We start with a helical minibinder of 90 residues, lying against its target, the bacterial mRNA interferase YafQ. Its first two helices cover a largely helical face of the target, and the loop after them runs along one edge.

Here is the target: MARSVSLTNQFKRDIKKQAVQLATPQWIEVMNCLINALPMPAKYHNHPLKGEWVGCMDCHIKPDLVLIYEFDGDDELILHRLGSHSELSIA

And here is the starting design: SDARLFLIFWGAMGKAMIAYMAAGDDAPKAKKKLIKKLEKIVREFLGLIKDDDDEPSEEDMKLFKKILKKVKKAKKDFKKDVKKEKKANQ

In silico complex, binder last:
Amino acid sequence: MARSVSLTNQFKRDIKKQAVQLATPQWIEVMNCLINALPMPAKYHNHPLKGEWVGCMDCHIKPDLVLIYEFDGDDELILHRLGSHSELSIA
Amino acid sequence: SDARLFLIFWGAMGKAMIAYMAAGDDAPKAKKKLIKKLEKIVREFLGLIKDDDDEPSEEDMKLFKKILKKVKKAKKDFKKDVKKEKKANQ
């Protein structure tokens, strides 16, 4: 089952800086899981965020490459940010 | 919309990645070559992503179809490269 996807403007700007990372097995696997509602492998340490990102998830594509996303309702995936912990001002 | 192009593109990339994973560890040169091709194609795709309410033009859609064909060709070339590399390693 494919989801509807929304891309924030900041996410669009983030990914334009990340072409090397978007051509990796890690990124492509995570996107496949999120878009197709498949279980996310444990190695990506998927977990809920707090504070300003409450309601959103943190997914570690790599140890210092983080995807912030959320599900809005049953069928919509919102992609918020992609970057390092420092770039995203998170621990 | 950009979201629809995003979905379709990563579907095609997913198929290429399945082939990548299926090749195992026996074709590292072919795997590196595929990743470099996919990186170039990703840069082309990112050039189609627009801020806010902009819709893809007819020209953008024509380019997108070419980008998808490049992903499919890269996957096809990868499969040939894997066979050559495995044969050379025997």

On binder helix 1, Phe6 sits among the target's Leu7, Phe11, Met31 and Leu79, while Trp10 meets the target's Leu22, Trp27 and Ile28. Binder helix 2 lays Val42 and Leu46 beside the target's Ala19, and the loop makes backbone hydrogen bonds to the target's Lys12 and Lys16.

All structures here, and all gains or losses in binding, are computed rather than measured. Each step mutates the best design so far, which we call the current lead.

We begin with I35V, in helix 2. For binding to the target, it is predicted to be inconsequential. Isoleucine only grazes the target's Ala23, and valine does the same, so the missing carbon probably had little to do. We keep the starting design.

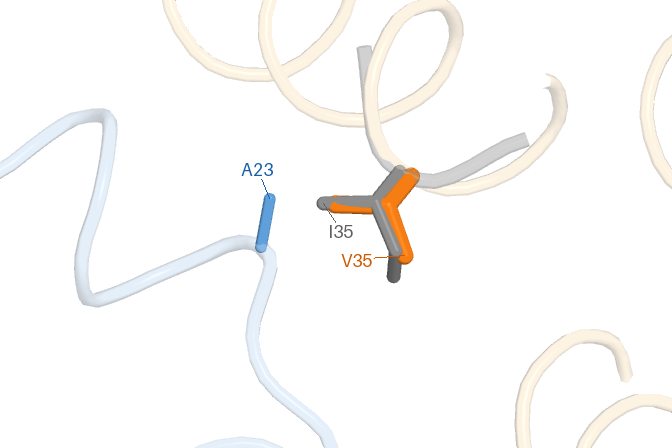
I35V beside the target's Ala23, with the old side chain in gray, the new one in orange and the target in blue. Only one of the repeated predictions is pictured each time, with dashes for its possible hydrogen bonds; the text follows the consensus of the predictions, so the two can differ.

Next come A3K, W10S and M17W, all in helix 1, and the model expects binding to fall sharply. Lys3 gains a closer contact with the target's Val5, and Trp17 keeps methionine's partners. But Ser10 gives up the target's Leu22, Trp27 and Ile28. Removing a large ring from that hydrophobic patch is the likeliest cause, though the mutations are not separated.

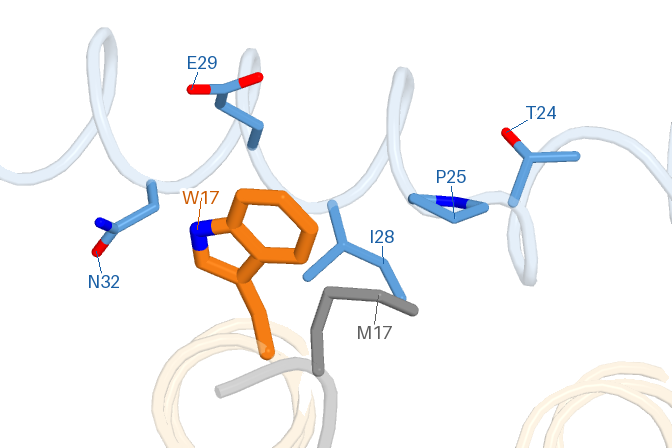
M17W with the target's Thr24, Pro25, Ile28, Glu29 and Asn32.

Now take D51E, in the loop. This variant is predicted to associate more readily than the current lead. Aspartate only skims the target, whereas glutamate rests against the target's Asn9 and Arg13 and forms a salt bridge with the arginine. One extra methylene seems to bring the same charge within reach. We carry D51E forward.

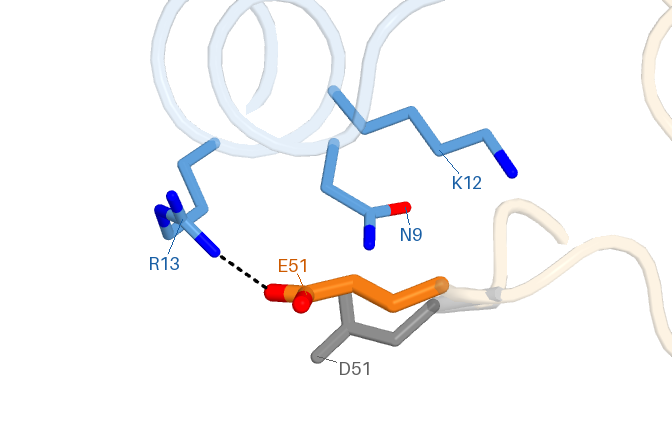
D51E with the target's Asn9, Lys12 and Arg13.

Its neighbor is next, with D52L. In terms of predicted binding, this leaves the binder far inferior to the current lead. Asp52 hydrogen-bonds to the target's Asn9 through both backbone and side chain, while leucine finds no lasting contact. The backbone bonds from binder Ile49 and Lys50 go too, suggesting that Asp52 helps seat the whole loop.

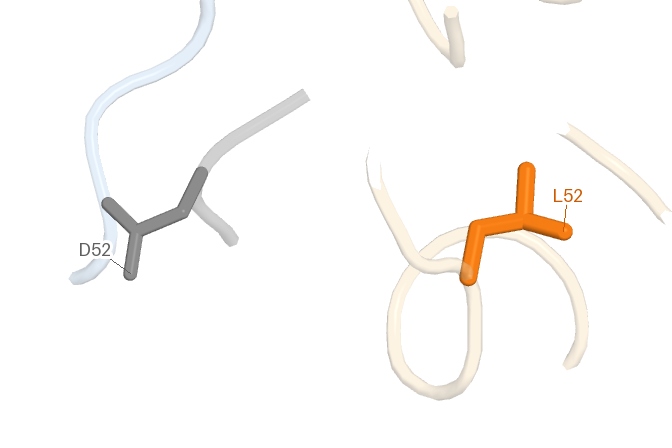
D52L, with the earlier binder laid onto the new pose.

For F6Q, I35V and E39D together, the computed change in binding is a large decrease. The variant cannot be placed reliably, so we have only the old contacts to go on. I35V was neutral earlier, and binder Glu39 lay against the target's Val20 and Ala23. My main suspect is F6Q, which offers a polar amide to a hydrophobic pocket.

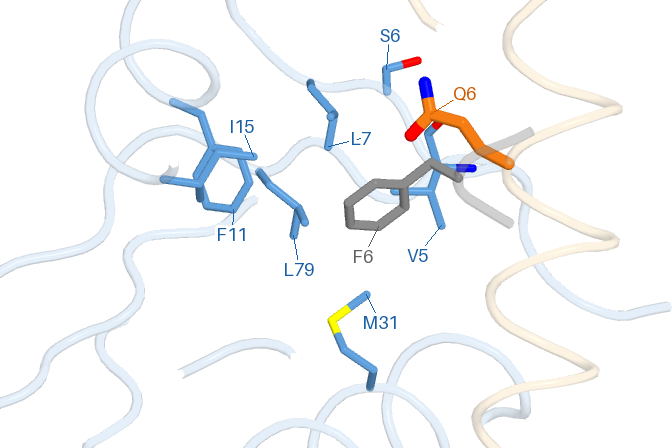
F6Q amid target residues including Leu7, Phe11, Met31 and Leu79.

The next step combines D2N, W10F and D26G, and for binding to the target it is predicted to be beneficial. Phe10 keeps the target's Ile28 and trades its Leu22 and Trp27 for Met31, Asn32 and Ile35, while binder Phe6 picks up that Trp27. Asn2 gives up a salt bridge to the target's Lys12, and binder position 26 stays off the interface. The smaller ring may let both aromatics fit better, but the credit belongs to the set, and all three go forward.

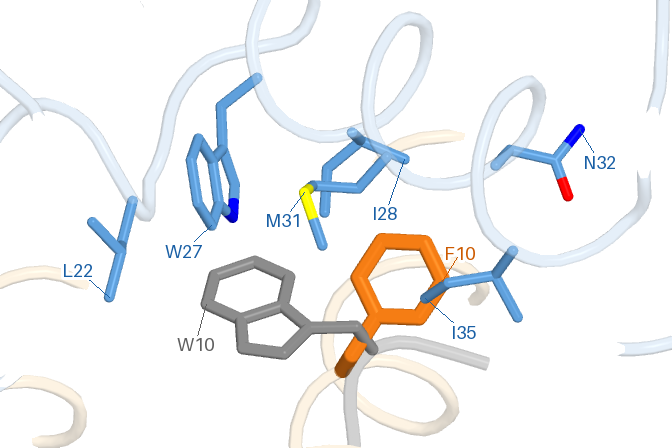
W10F with the target's Leu22, Trp27, Ile28, Met31, Asn32 and Ile35.

For N2Q, M13I and D52G, the model expects binding to drop steeply. Gln2 remains marginal, and Ile13 moves from the target's Ala23 to its Ile28. Binder Phe10 loses that Ile28, and both binder Phe6 and Phe10 lose the target's Met31. Gly52 keeps the backbone bond to the target's Asn9 but has no side chain to bond with. Either the rearranged packing or the looser loop could be responsible.

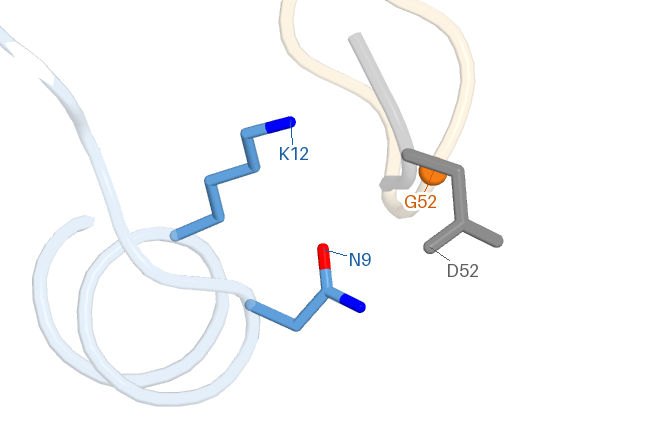
D52G near the target's Asn9 and Lys12.

With M13Y, G14P and L46I, the binder is predicted to associate far less readily than the current lead. No dependable arrangement of the complex emerges. Proline at 14 probably distorts helix 1, since it cannot donate a backbone hydrogen bond. Bulkier Tyr13 might also crowd the target's Ala23, and Ile46 changes the shape offered to the target's Ile15, Lys16 and Ala19.

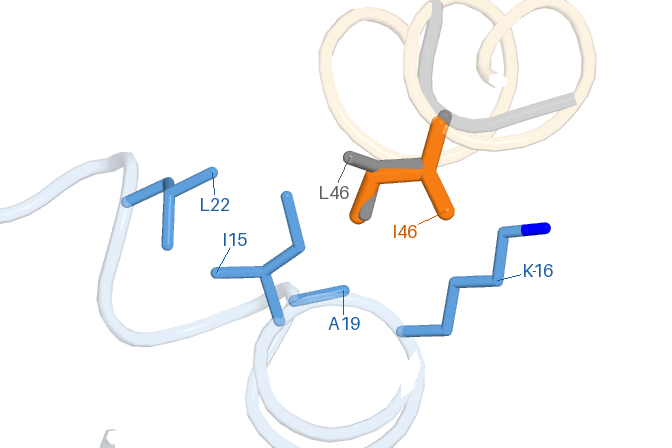
L46I laid onto the earlier design's pose, with the target's Ile15, Lys16, Ala19 and Leu22.

Now we have L46D, I49D and E51D. As a binder, this variant is expected to be much inferior to the current lead, and its position on the target is uncertain. Acids might look attractive near the target's Lys12 and Lys16, but binder Leu46 and Ile49 supplied nonpolar contact there. A lysine has a long hydrocarbon stem, and aspartate is probably a poor partner for it.

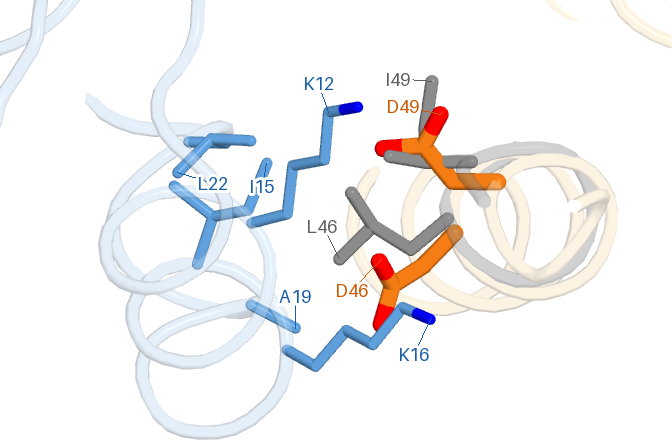
L46D and I49D laid onto the earlier pose, with the target's Lys12, Ile15, Lys16, Ala19 and Leu22.

For A3L, L7T and E39D, the predicted effect on binding is a large decrease, with no trustworthy placement. Binder Leu7 had covered the target's Val5 and Ile35, and threonine is smaller, more polar and less suited to a helix. That could explain it, although added bulk at binder position 3 or the shorter acid at 39 may contribute.

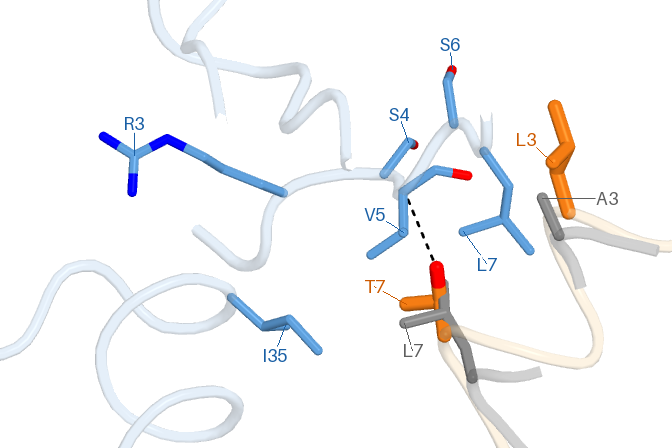
L7T and A3L with the target's Arg3 through Leu7, and its Ile35.

Then come E39Q, E51D and V71A, which together are predicted to make little difference to binding. Gln39 still leans on the target's Val20, and binder position 71, in helix 3, is off the interface. Asp51 now manages the salt bridge to the target's Arg13, so glutamate's extra length may matter less in this setting. The current lead stays.

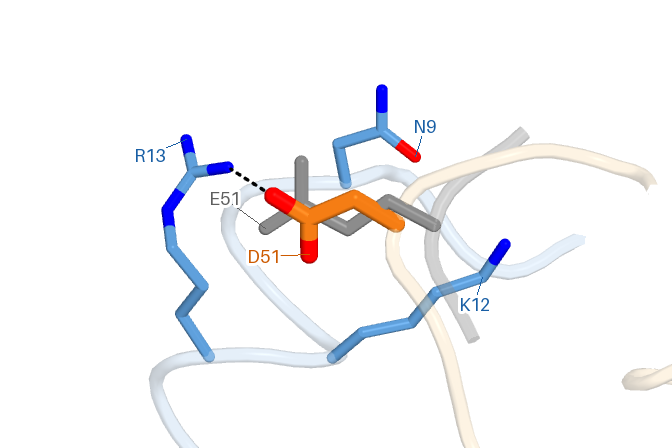
E51D with the target's Asn9, Lys12 and Arg13.

For M17T, L46D and K50E, the model expects binding to fall a long way, and it settles on no clear complex. Binder Met17 had spanned the target's Ala23, Thr24, Pro25 and Ile28, probably too far for threonine. Asp46 again puts charge at a nonpolar contact, and Glu50 reverses a charge in the loop. We cannot divide the blame.

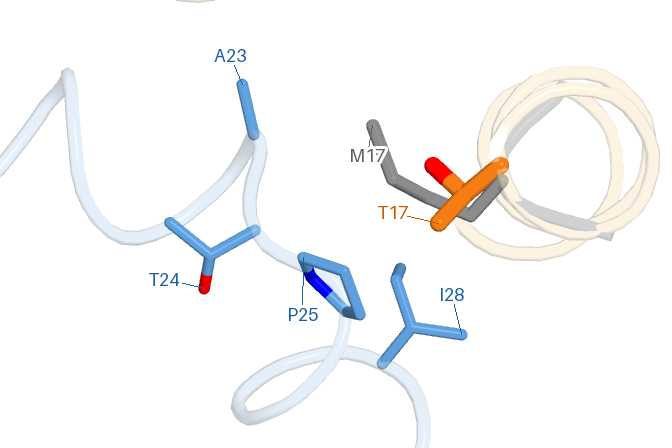
M17T laid onto the earlier pose, with the target's Ala23, Thr24, Pro25 and Ile28.

Here is a single mutation, E51S. The variant is predicted to associate much less readily than the current lead. Serine makes a backbone hydrogen bond to the target's Lys12, but the salt bridge to its Arg13 disappears, as does binder Asp52's backbone bond to the target's Asn9. Since aspartate was tolerated at 51, the negative charge looks like the important feature.

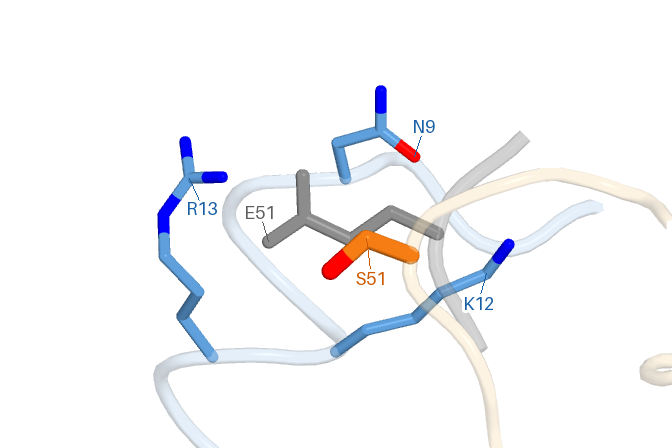
E51S with the target's Asn9, Lys12 and Arg13.

Back on helix 1, we have G11E, G14A and I18D. In terms of modelled binding, they make the binder superior to the current lead. Binder positions 11 and 18 have no persistent target contact, and Ala14, like glycine, only brushes the target's Ile28, so the local contacts don't explain the gain. Replacing two glycines may steady the helix. Farther away, binder Ile49 regains side-chain contact with the target's Lys16, and binder Asp54 forms a salt bridge with the target's Lys12. All three mutations are kept.

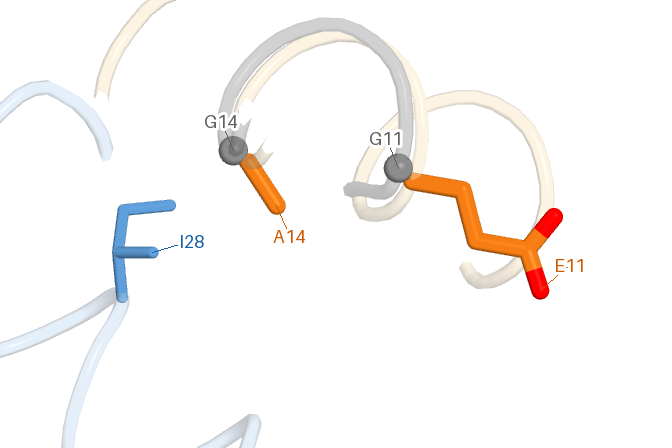
G14A and G11E, with the target's Ile28.

For F6M, E39G and L46F, the computed change is a large loss of binding. Met6 retains only the target's Leu7 from the pocket that phenylalanine filled, and Gly39 lets go of the target's Val20. Phe46 adds the target's Leu22, but the binder shifts, and its Phe10 loses the target's Ile28 and Asn32. New hydrogen bonds from binder Asp18 apparently cannot compensate.

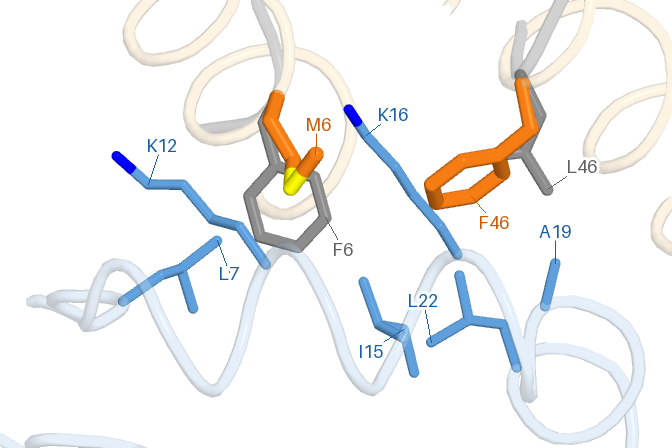
F6M and L46F near the target's Leu7, Lys12, Ile15 and Leu22, with the earlier binder laid onto the new pose.

Next are F10Y, L38A and E39D, and for binding to the target they are predicted to be harmful. Tyr10 keeps most of the ring's partners and hydrogen-bonds to the backbone of the target's Asn32. Binder positions 38 and 39 keep their contacts, while binder Met17 loses the target's Ala23. These small differences leave the result largely unexplained, though partly burying a hydroxyl may carry a cost.

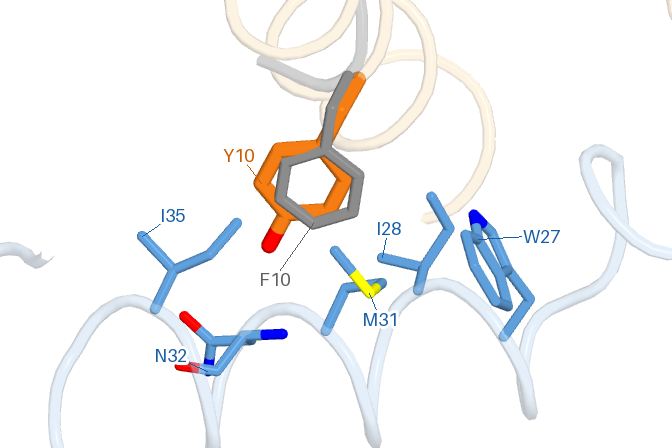
F10Y with the target's Trp27, Ile28, Met31, Asn32 and Ile35.

For I49E alone, the model expects binding to fall heavily. Isoleucine lay along the target's Lys12 and Lys16, while glutamate leaves both and merely grazes the target's Leu7. Binder Asp52 loses its hydrogen bonds and binder Asp54 its salt bridge. I infer that a hydrophobic residue at 49 holds the loop where its polar neighbors can work.

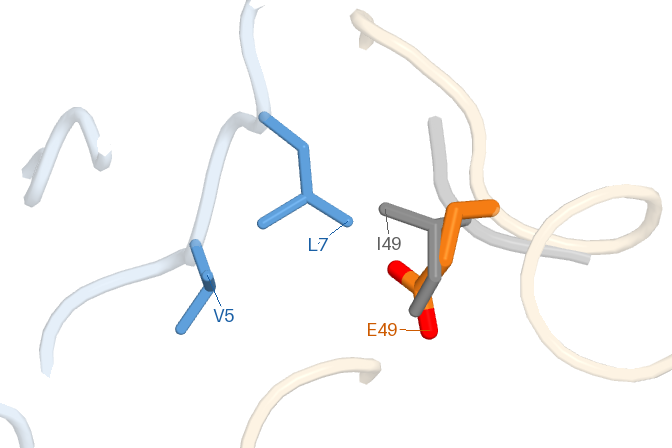
I49E near the target's Val5 and Leu7, with the earlier binder laid onto the new pose.

The variant with F6W, F10M and L46I is predicted to associate far less readily than the current lead. Trp6 reaches the target's Ile15 and Leu22 but loses its Met31, and Met10 makes only glancing contact. Ile46 keeps leucine's partners, yet the loop loses bonds to the target's Lys12 and Lys16. A bigger ring at 6 does not appear to offset these losses.

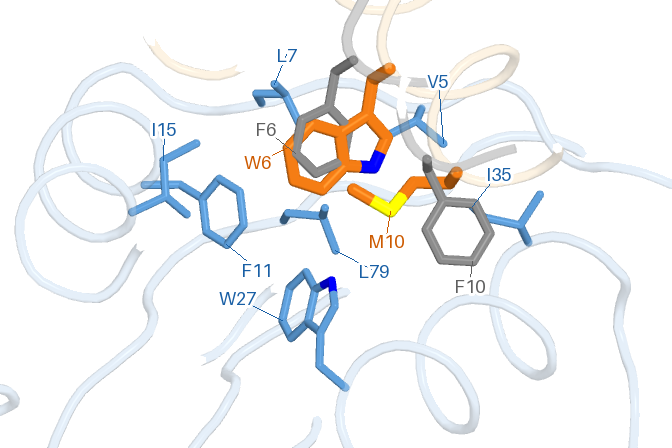
F6W and F10M amid target residues including Leu7, Phe11, Trp27 and Ile35.

Now consider L46Y. In terms of predicted binding, it makes the binder far inferior to the current lead. Tyrosine keeps the target's Ile15 but leaves its Lys16 and Ala19 for its Leu7 and Leu22. The binder shifts, and its Phe6 loses the target's Phe11, Trp27 and Leu79. The large ring seems to compete with Phe6 for room.

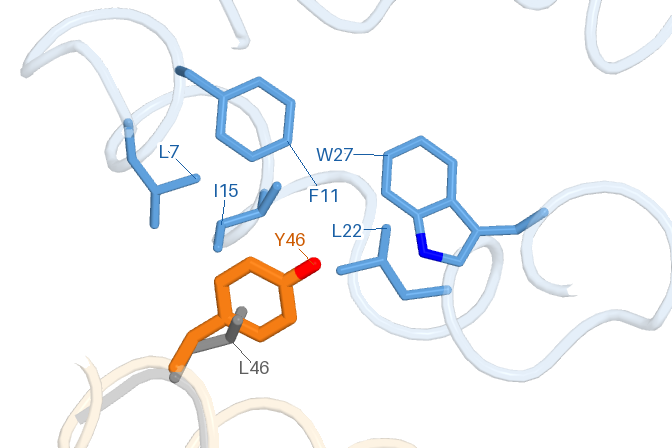
L46Y near the target's Leu7, Phe11, Ile15, Leu22 and Trp27, with the earlier binder laid onto the new pose.

The best design overall therefore carries D51E, then D2N, W10F and D26G, then G11E, G14A and I18D. It is predicted to bind far better than the starting design, and its interface is modelled with confidence.

Here is its sequence: SNARLFLIFFEAMAKAMDAYMAAGDGAPKAKKKLIKKLEKIVREFLGLIKEDDDEPSEEDMKLFKKILKKVKKAKKDFKKDVKKEKKANQ

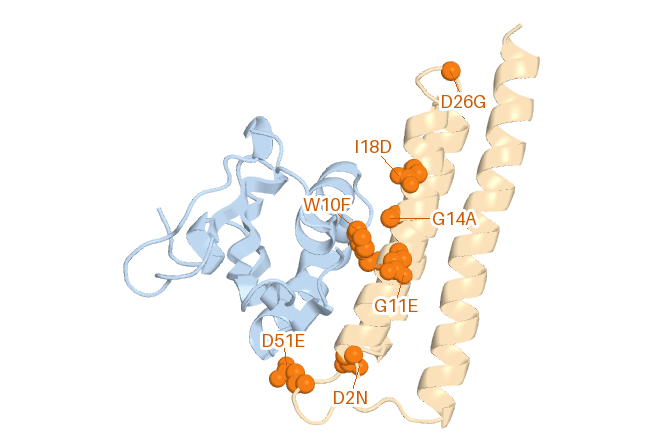
The whole final complex, with the target in pale blue, the binder in pale orange and the side chains that differ from the start as orange spheres.

So what does this target want? On binder helix 1, the predictions favor phenylalanines at 6 and 10, the first in the pocket around the target's Leu7, Phe11, Trp27 and Leu79, the second across its Ile28, Met31 and Ile35. Binder Met17 extends that nonpolar surface toward the target's Pro25, and helix-friendly residues at 11 and 14 may support it. On helix 2, they favor leucine at 46, against the target's Ile15, Lys16 and Ala19.

In the binder's loop, they favor hydrophobic Ile49 along the target's lysines, an acid at 51 for the target's Arg13, and Asp52 for the target's Asn9, with binder Asp54 reaching the target's Lys12. They argue against polar replacements for the two phenylalanines, proline within helix 1, and charge at 46, although those come only from combined mutations. The clearest warnings, each from a single mutation, are against a bulky tyrosine at 46, an acid at 49, and giving up the acidic side chains at 51 and 52.